# Fitting a nanobody to holo-[acyl-carrier-protein] synthase

How do you cover a surface where greasy side chains sit among charges of both signs? A binder has to shield the former from water without leaving the latter stranded. That is the problem at this largely helical site on holo-[acyl-carrier-protein] synthase from Buchnera aphidicola subsp. Acyrthosiphon pisum.

Our target: MSIIGIGIDFVEILRIKNIFLKYGDKFARKILSTEEWKKYILIDDSISFLAKKFVAKEAASKALGTGINHQITFNQLEFYKNKSGKPKLRFLKHALKKSKEIQCKSIHVSISDQKLYAYALVILEN

Our starting nanobody: EVQLVESGGGVVQPGGSLRLSCAASGFTISNRIMYWYRQAAGIERELIASISGRGSPIYVDSVKGRFTISRDNSENTMYLQMNSLRAEDTGLYYCTATGAYGEDVSDLDDYHYWGQGTLVTVSS

Here is the predicted structure of the unmutated complex.
């Protein structure tokens, strides 16, 4: 096994709040997959949830080597937690195709936040 | 039939208070993000407050500290307490809700839970 991609990013939570206040559900709909949307409508802190998803997806797109573009969009980078509560990433559609092209077999995710910022690290291995 | 009915609007002097209600029928507001919008004459609707399914509020700066959004899931109703009203708060107030899982939410104007609104007039 070797590392084939690394992505790290952070975002100011206030910036996410300002976007949410301007665009409302439009922003959330662009960021979230269908499964993430189900959790979003139940969560207490909508802004923190969106900030963590946004930054994690930016980090994932960097790890893929593509960034977010016409083909690799936010809703194709689905984050979830397994039974033990560990964050996991699932690629969908074009992002899944790209992950197969680079022979990605393992994905490691770390997501954190504090009052001002959210942070994410994504590591891809073959 | 899915319906949201806004009420509680009226004429009030600057510095006054009003309490708006948004009563839902045909669906439950539980597990939905609820919103208040306002529309002044000649201006597009603007979001002024939202409340999460669990009760956490978010406000635009122009109303923060003066308005309080709340929800009562057992009465299927959301509220907006408006204090220290100003002339700039005059407008038609609408409530809305997020779409359920799998619903198309491509535009705010296409959101399927818009009511007729309730008019708030702040004048001396």
């Amino acid at each position: 096994m070797s590392i084939i991609g690394i992505g790290i990013d952070f975002v100011e939570i206030l910036r996410i709040k300002n976007i949410f206040l301007k665009y409302g559900d439009k922003f959330a709909r662009k960021i979230l997959s269908t499964e993430e949307w189900k959790k979003y409508i139940l969560i207490d802190d909508s802004i923190s949830f969106l900030a963590k998803k946004f930054v994690a997806k930016e980090a994932a797109s960097k790890a893929l080597g593509t960034g977010i573009n016409h083909q690799i969009t936010f809703n194709q980078l689905e984050f979830y937690k397994n039974k033990s509560g560990k964050p996991k990433l699932r690629f969908l559609k074009h992002a899944l195709k790209k992950s197969k092209e680079i022979q990605c077999k393992s994905i490691h995710v770390s997501i954190s936040d504090q009052k001002l910022y959210a942070y994410a690290l994504v590591i891809l291995e073959n | 039939e899915v319906q949201l009915v806004e009420s509680g609007g009226g004429v009030v002097q600057p510095g006054g208070s009003l309490r708006l209600s948004c009563a839902a029928s045909g669906f439950t507001i539980s597990n939905r993000i609820m919103y208040w919008y306002r529309q002044a004459a000649g201006i597009e609707r603007e979001l002024i407050a939202s409340i999460s399914g669990r009760g956490s509020p978010i406000y635009v700066d122009s109303v923060k500290g003066r308005f309080t959004i709340s929800r009562d899931n057992s009465e299927n109703t959301m509220y907006l307490q408006m204090n220290s009203l100003r002339a700039e708060d005059t407008g038609l107030y609408y409530c809305t809700a997020t779409g359920a899982y799998g619903e198309d939410v491509s535009d705010l104007d296409d959101y399927h839970y818009w009511g007729q609104g309730t008019l708030v007039t702040v004048s001396s």

Numbering is sequential along each chain, not by an antibody scheme. Every structure and outcome here is a computed prediction, with no assay behind it.

At the outset, binder Y35, L47, S50, I58 and V60 gather around target F20 and L21. CDR2 also reaches target D44, while CDR3 meets target D25 and R29. Each trial makes replacements in the best design so far, which we call the reference.

## Trial 1: S56R and A100G

Our first pair, S56R and A100G, is predicted to improve binding. In CDR2, S56 hydrogen-bonds to target D44. Arginine forms a salt bridge instead and lies against both D44 and D45, a natural match for this acidic loop. Position 100 in CDR3 has no steady contact either way. Arginine offers the clearer explanation, but this trial cannot separate the two. We keep both.

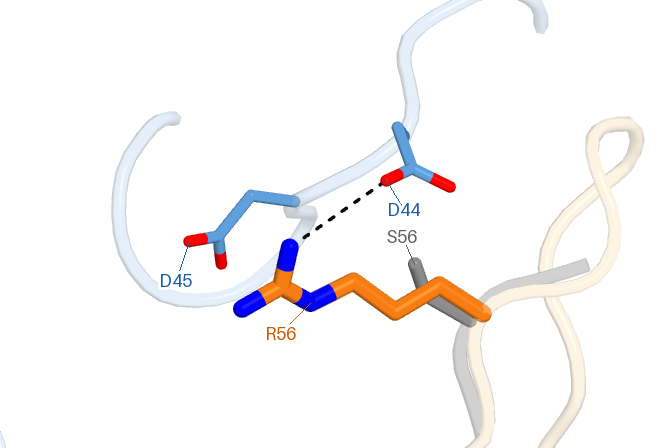
S56R beside target D44 and D45, with the old side chain gray, the new one orange and target residues blue. Throughout, dashed lines are the polar contacts of just the one model drawn; only those that persist from model to model count as bonds in the text.

## Trial 2: Y35I and H112E

Together, Y35I and H112E rank far worse. In the reference, Y35 of CDR1 touches target F20 and hydrogen-bonds to target D25, which H112 of CDR3 also contacts. The variant cannot be placed reliably, so we can only infer a cause: isoleucine lacks the ring and hydroxyl, and glutamate may bring acid against acid. The reference stands.

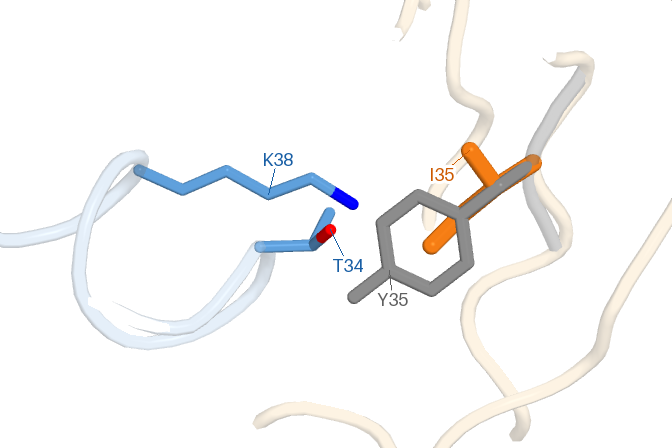
Y35I with target T34 and K38, the old binder laid onto the new pose.

## Trial 3: V105H

V105H, in CDR3, leaves predicted binding about the same. Valine rests on target T34 and W37 in the reference, whereas histidine finds no lasting partner. Other contacts shift, with binder Y101 picking up target T34, which may compensate. We stay with valine.

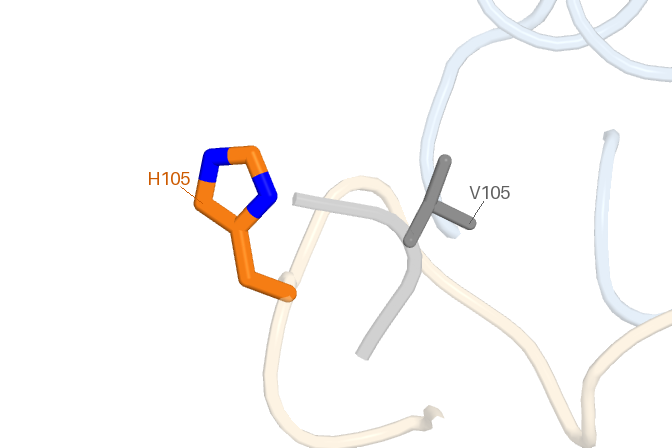
V105H, the old binder overlaid on the new pose, with no target residue near enough to draw.

## Trial 4: T98S

T98S is computed to be favorable. This CDR3 threonine sits against target D25 and W37, while serine, a methyl group smaller, only grazes those residues and I41. Binder L47 also loses contact with target F20. The contacts do not explain the gain, though removing a branch might ease the loop's shape. Serine joins the reference.

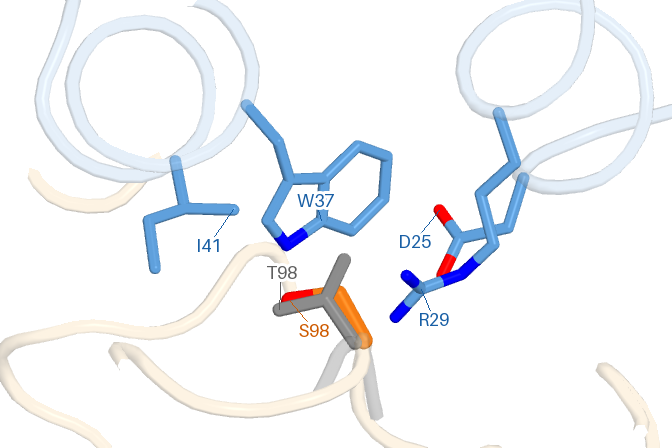
T98S with target D25, R29, W37 and I41.

## Trial 5: G102P

With G102P, the design ranks about level. Glycine at this CDR3 position has no regular partner, and proline settles against target W37. But binder Y35 loses target F20, and binder D110 approaches the like charge of target D25. Gains and costs may cancel, and we retain glycine.

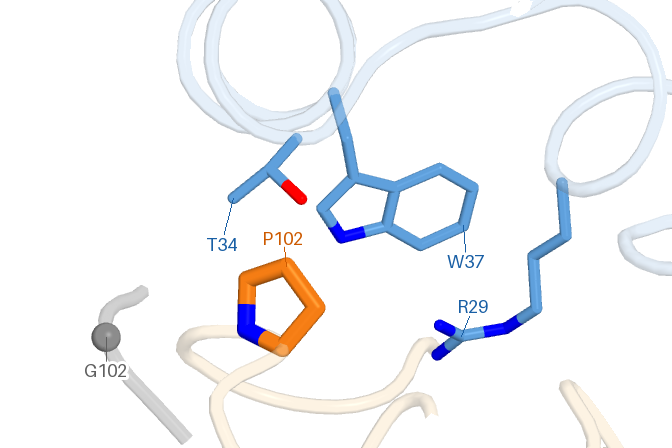
G102P with target R29, T34 and W37, the old binder superimposed on the new pose.

## Trial 6: L108E

The calculation slightly favors L108E. Leucine in CDR3 leans on target R29, so you might expect glutamate to form a salt bridge. In fact it makes no steady target contact, while binder Y111 gains one with target D25. Perhaps a side chain comfortable in water lets the loop settle differently. We carry this small gain forward.

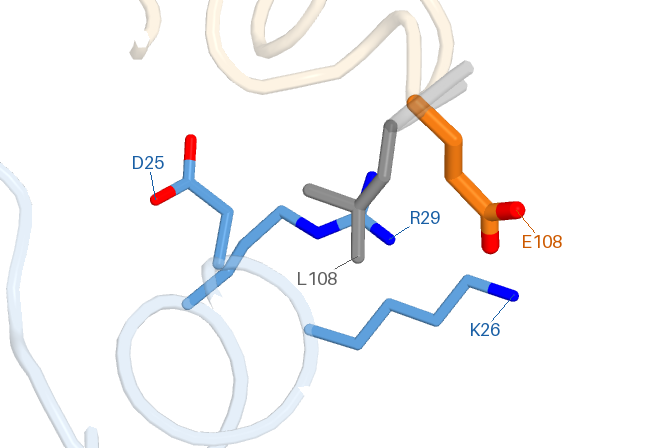
L108E with target D25, K26 and R29.

## Trial 7: I33Y and Y111K

I33Y with Y111K is predicted to impair binding severely. Beforehand, I33 in CDR1 meets target Y40, and Y111 in CDR3 lies against target D25 and R29. Afterward, the binder's placement is too uncertain to interpret. Tyrosine may crowd position 33, or lysine may be a poor substitute for a broad ring at 111. We take neither.

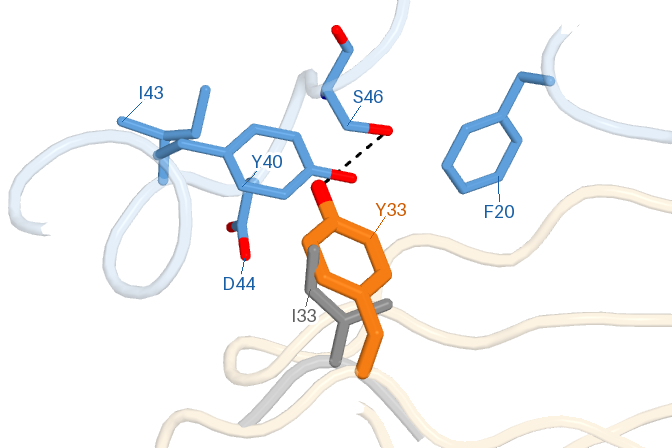
I33Y with target F20, Y40, I43, D44 and S46.

## Trial 8: G53A and G99L

G53A and G99L together are predicted to boost binding greatly. In CDR2, position 53 goes from no stable contact to resting a methyl group on target L42. In CDR3, G99 only brushes target D25, W37 and I41, whereas leucine packs against W37 and hydrogen-bonds to it through the backbone.

Farther along, the backbone of binder D109 bonds to target R29, and binder D110 forms a salt bridge with target K26, although a few packing contacts disappear. Replacing glycines plausibly fills hydrophobic gaps and steadies the loops. We cannot divide the credit, and both enter the reference.

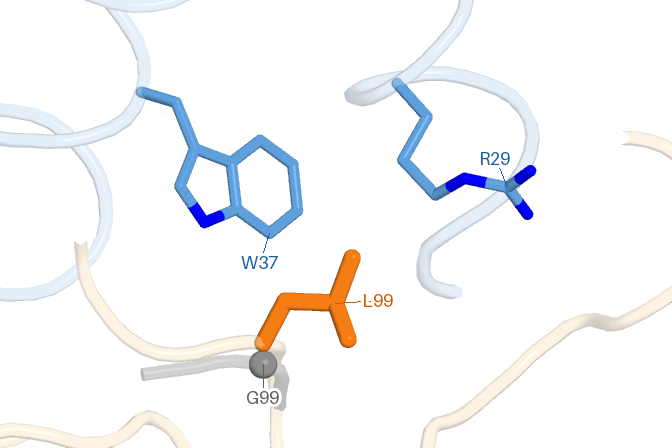
G99L with target R29 and W37.

## Trial 9: N31Q and L99W

The pair N31Q and L99W is computed to be roughly neutral. In CDR1, glutamine turns a glancing contact with target L42 into a fuller one. Tryptophan preserves leucine's interactions with target W37 and adds packing and a backbone hydrogen bond to target D25. Notice that extra contacts need not mean a better prediction. The reference is unchanged.

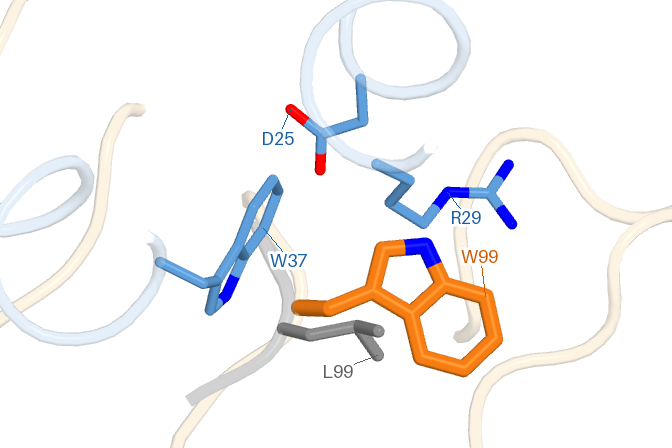
L99W with target D25, R29 and W37.

## Trial 10: I33L and R56S

I33L combined with R56S is strongly disfavored by the calculation. Leucine touches target Y40 and I41, as isoleucine does. Serine trades the salt bridge to target D44 for a hydrogen bond and no longer reaches D45. Binder A53 and L99 also lose their packing on target L42 and W37. Lost charge pairing and altered branching could both contribute, and we discard the pair.

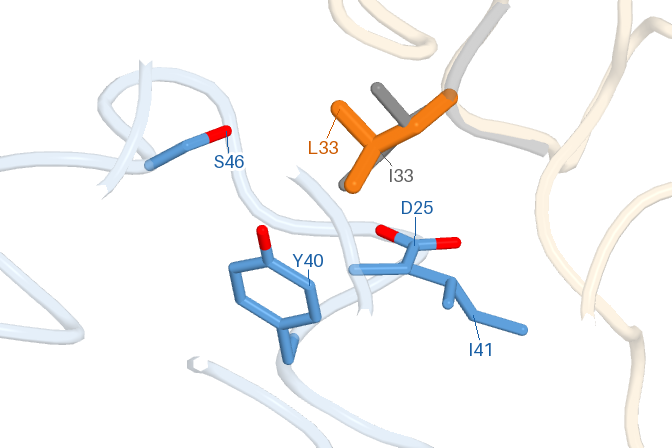
I33L with target D25, Y40, I41 and S46.

## Trial 11: G100P

G100P makes little difference to predicted binding. Glycine and proline alike only skim target W37 and I41. Elsewhere in CDR3, the salt bridge from D110 to target K26 gives way to one from D104 to target R29, suggesting that the loop has comparable alternative arrangements. Glycine stays.

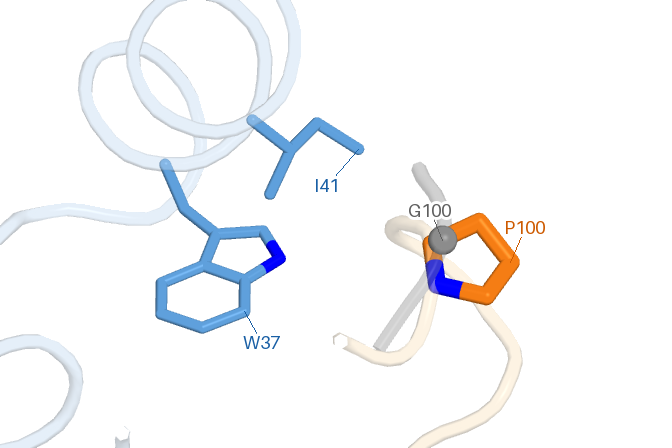
G100P with target W37 and I41.

## Trial 12: R56S and G100P

R56S alongside G100P ranks worse. Proline again hardly engages the target, and serine again offers target D44 a hydrogen bond in place of arginine's salt bridge and wider packing. Because proline alone is about neutral, we can reasonably attribute the decline to losing arginine opposite the acidic loop. Neither replacement is kept.

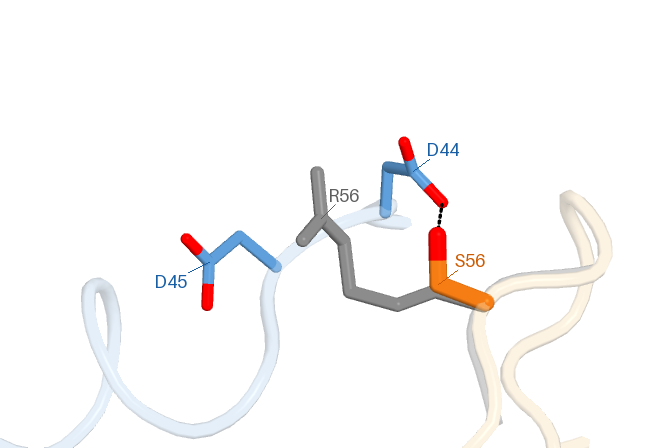
R56S with target D44 and D45.

## Trial 13: D110R

D110R is predicted to diminish binding. The CDR3 aspartate pairs with target K26, while arginine, carrying the same charge as that lysine, has no settled contact. Hydrogen bonds from binder D109 and Y111 vanish too. The charge reversal seems to unsettle this whole stretch, so we keep aspartate.

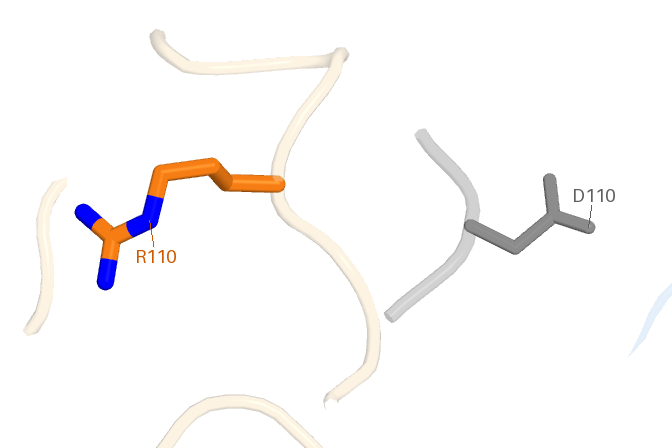
D110R, the old binder laid onto the new pose, with no target residue close enough to show.

## Trial 14: R54L and G100R

R54L with G100R is computed to be unfavorable. In CDR2, leucine still touches target D44 but removes a positive charge beside it. In CDR3, the new arginine reaches target I41, which glycine only grazes, while binder L99 loses its packing on target W37 and binder D110 its salt bridge. Either replacement could be responsible, and we adopt neither.

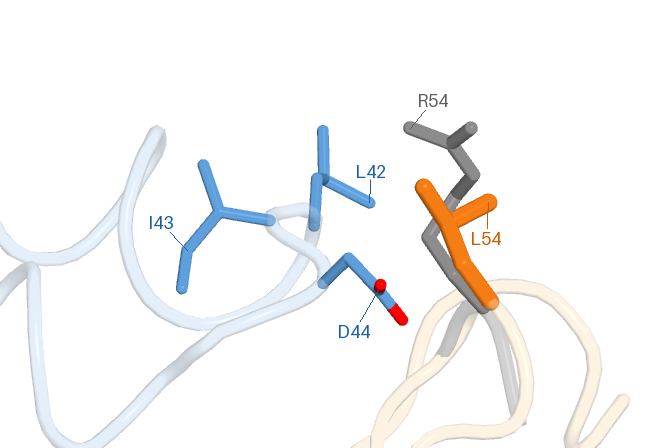
R54L with target L42, I43 and D44.

## Trial 15: A53I and D109W

A53I plus D109W ranks far worse. Isoleucine keeps alanine's contact with target L42. Tryptophan lies against target Y23 and K26, but its position loses the backbone hydrogen bond to target R29. Meanwhile, target D44 loses its salt bridge with binder R56 and the bond between its backbone and binder S52. Added bulk at either position may displace these polar pairings. The reference holds.

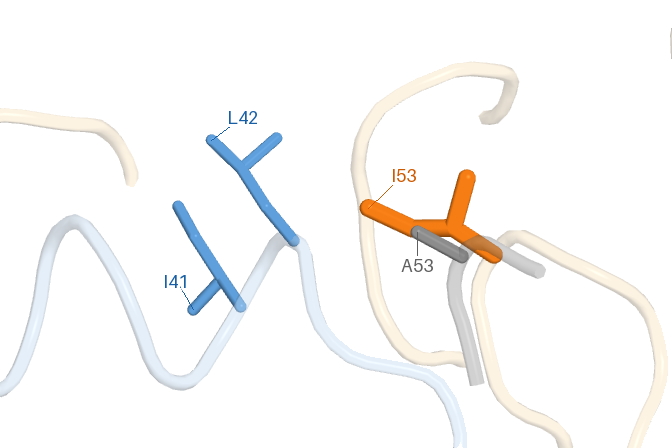
A53I with target I41 and L42.

## The design with G53A, S56R, T98S, G99L, A100G and L108E

Our best design is the one from trial 8. It ranks far better than the start, and its interface is predicted with confidence.

Its sequence: EVQLVESGGGVVQPGGSLRLSCAASGFTISNRIMYWYRQAAGIERELIASISARGRPIYVDSVKGRFTISRDNSENTMYLQMNSLRAEDTGLYYCTASLGYGEDVSDEDDYHYWGQGTLVTVSS

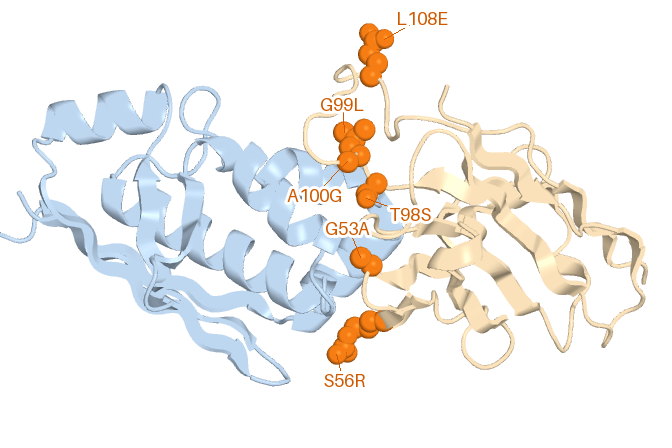
The whole final complex, target pale blue and binder pale orange, with side chains that differ from the start as orange spheres.

So what does this target want? The predictions favor hydrophobic cover: binder Y35, L47, I58 and V60 around target F20 and L21, and binder I33 on target Y40 and I41. They favor alanine at binder position 53, against target L42, together with a large hydrophobic residue at 99, against target W37. Small residues suit binder positions 98 and 100, and glutamate has a slight edge at 108.

Around that core, they favor matched charges, with binder R56 facing target D44 and D45 and binder D110 facing target K26. Modelled hydrogen bonds complete the fit, from binder Y35 and Y111 to target D25, binder S52 to target D44, and the backbone of binder D109 to target R29.

The calculations argue against removing the binder's charge at 56 or reversing it at 110. More tentatively, since these replacements come in pairs, they discourage disturbing I33, Y35, R54 or Y111, or adding bulk at 53 and 109. Above all, they favor filling hydrophobic gaps while keeping the neighboring polar pairs intact.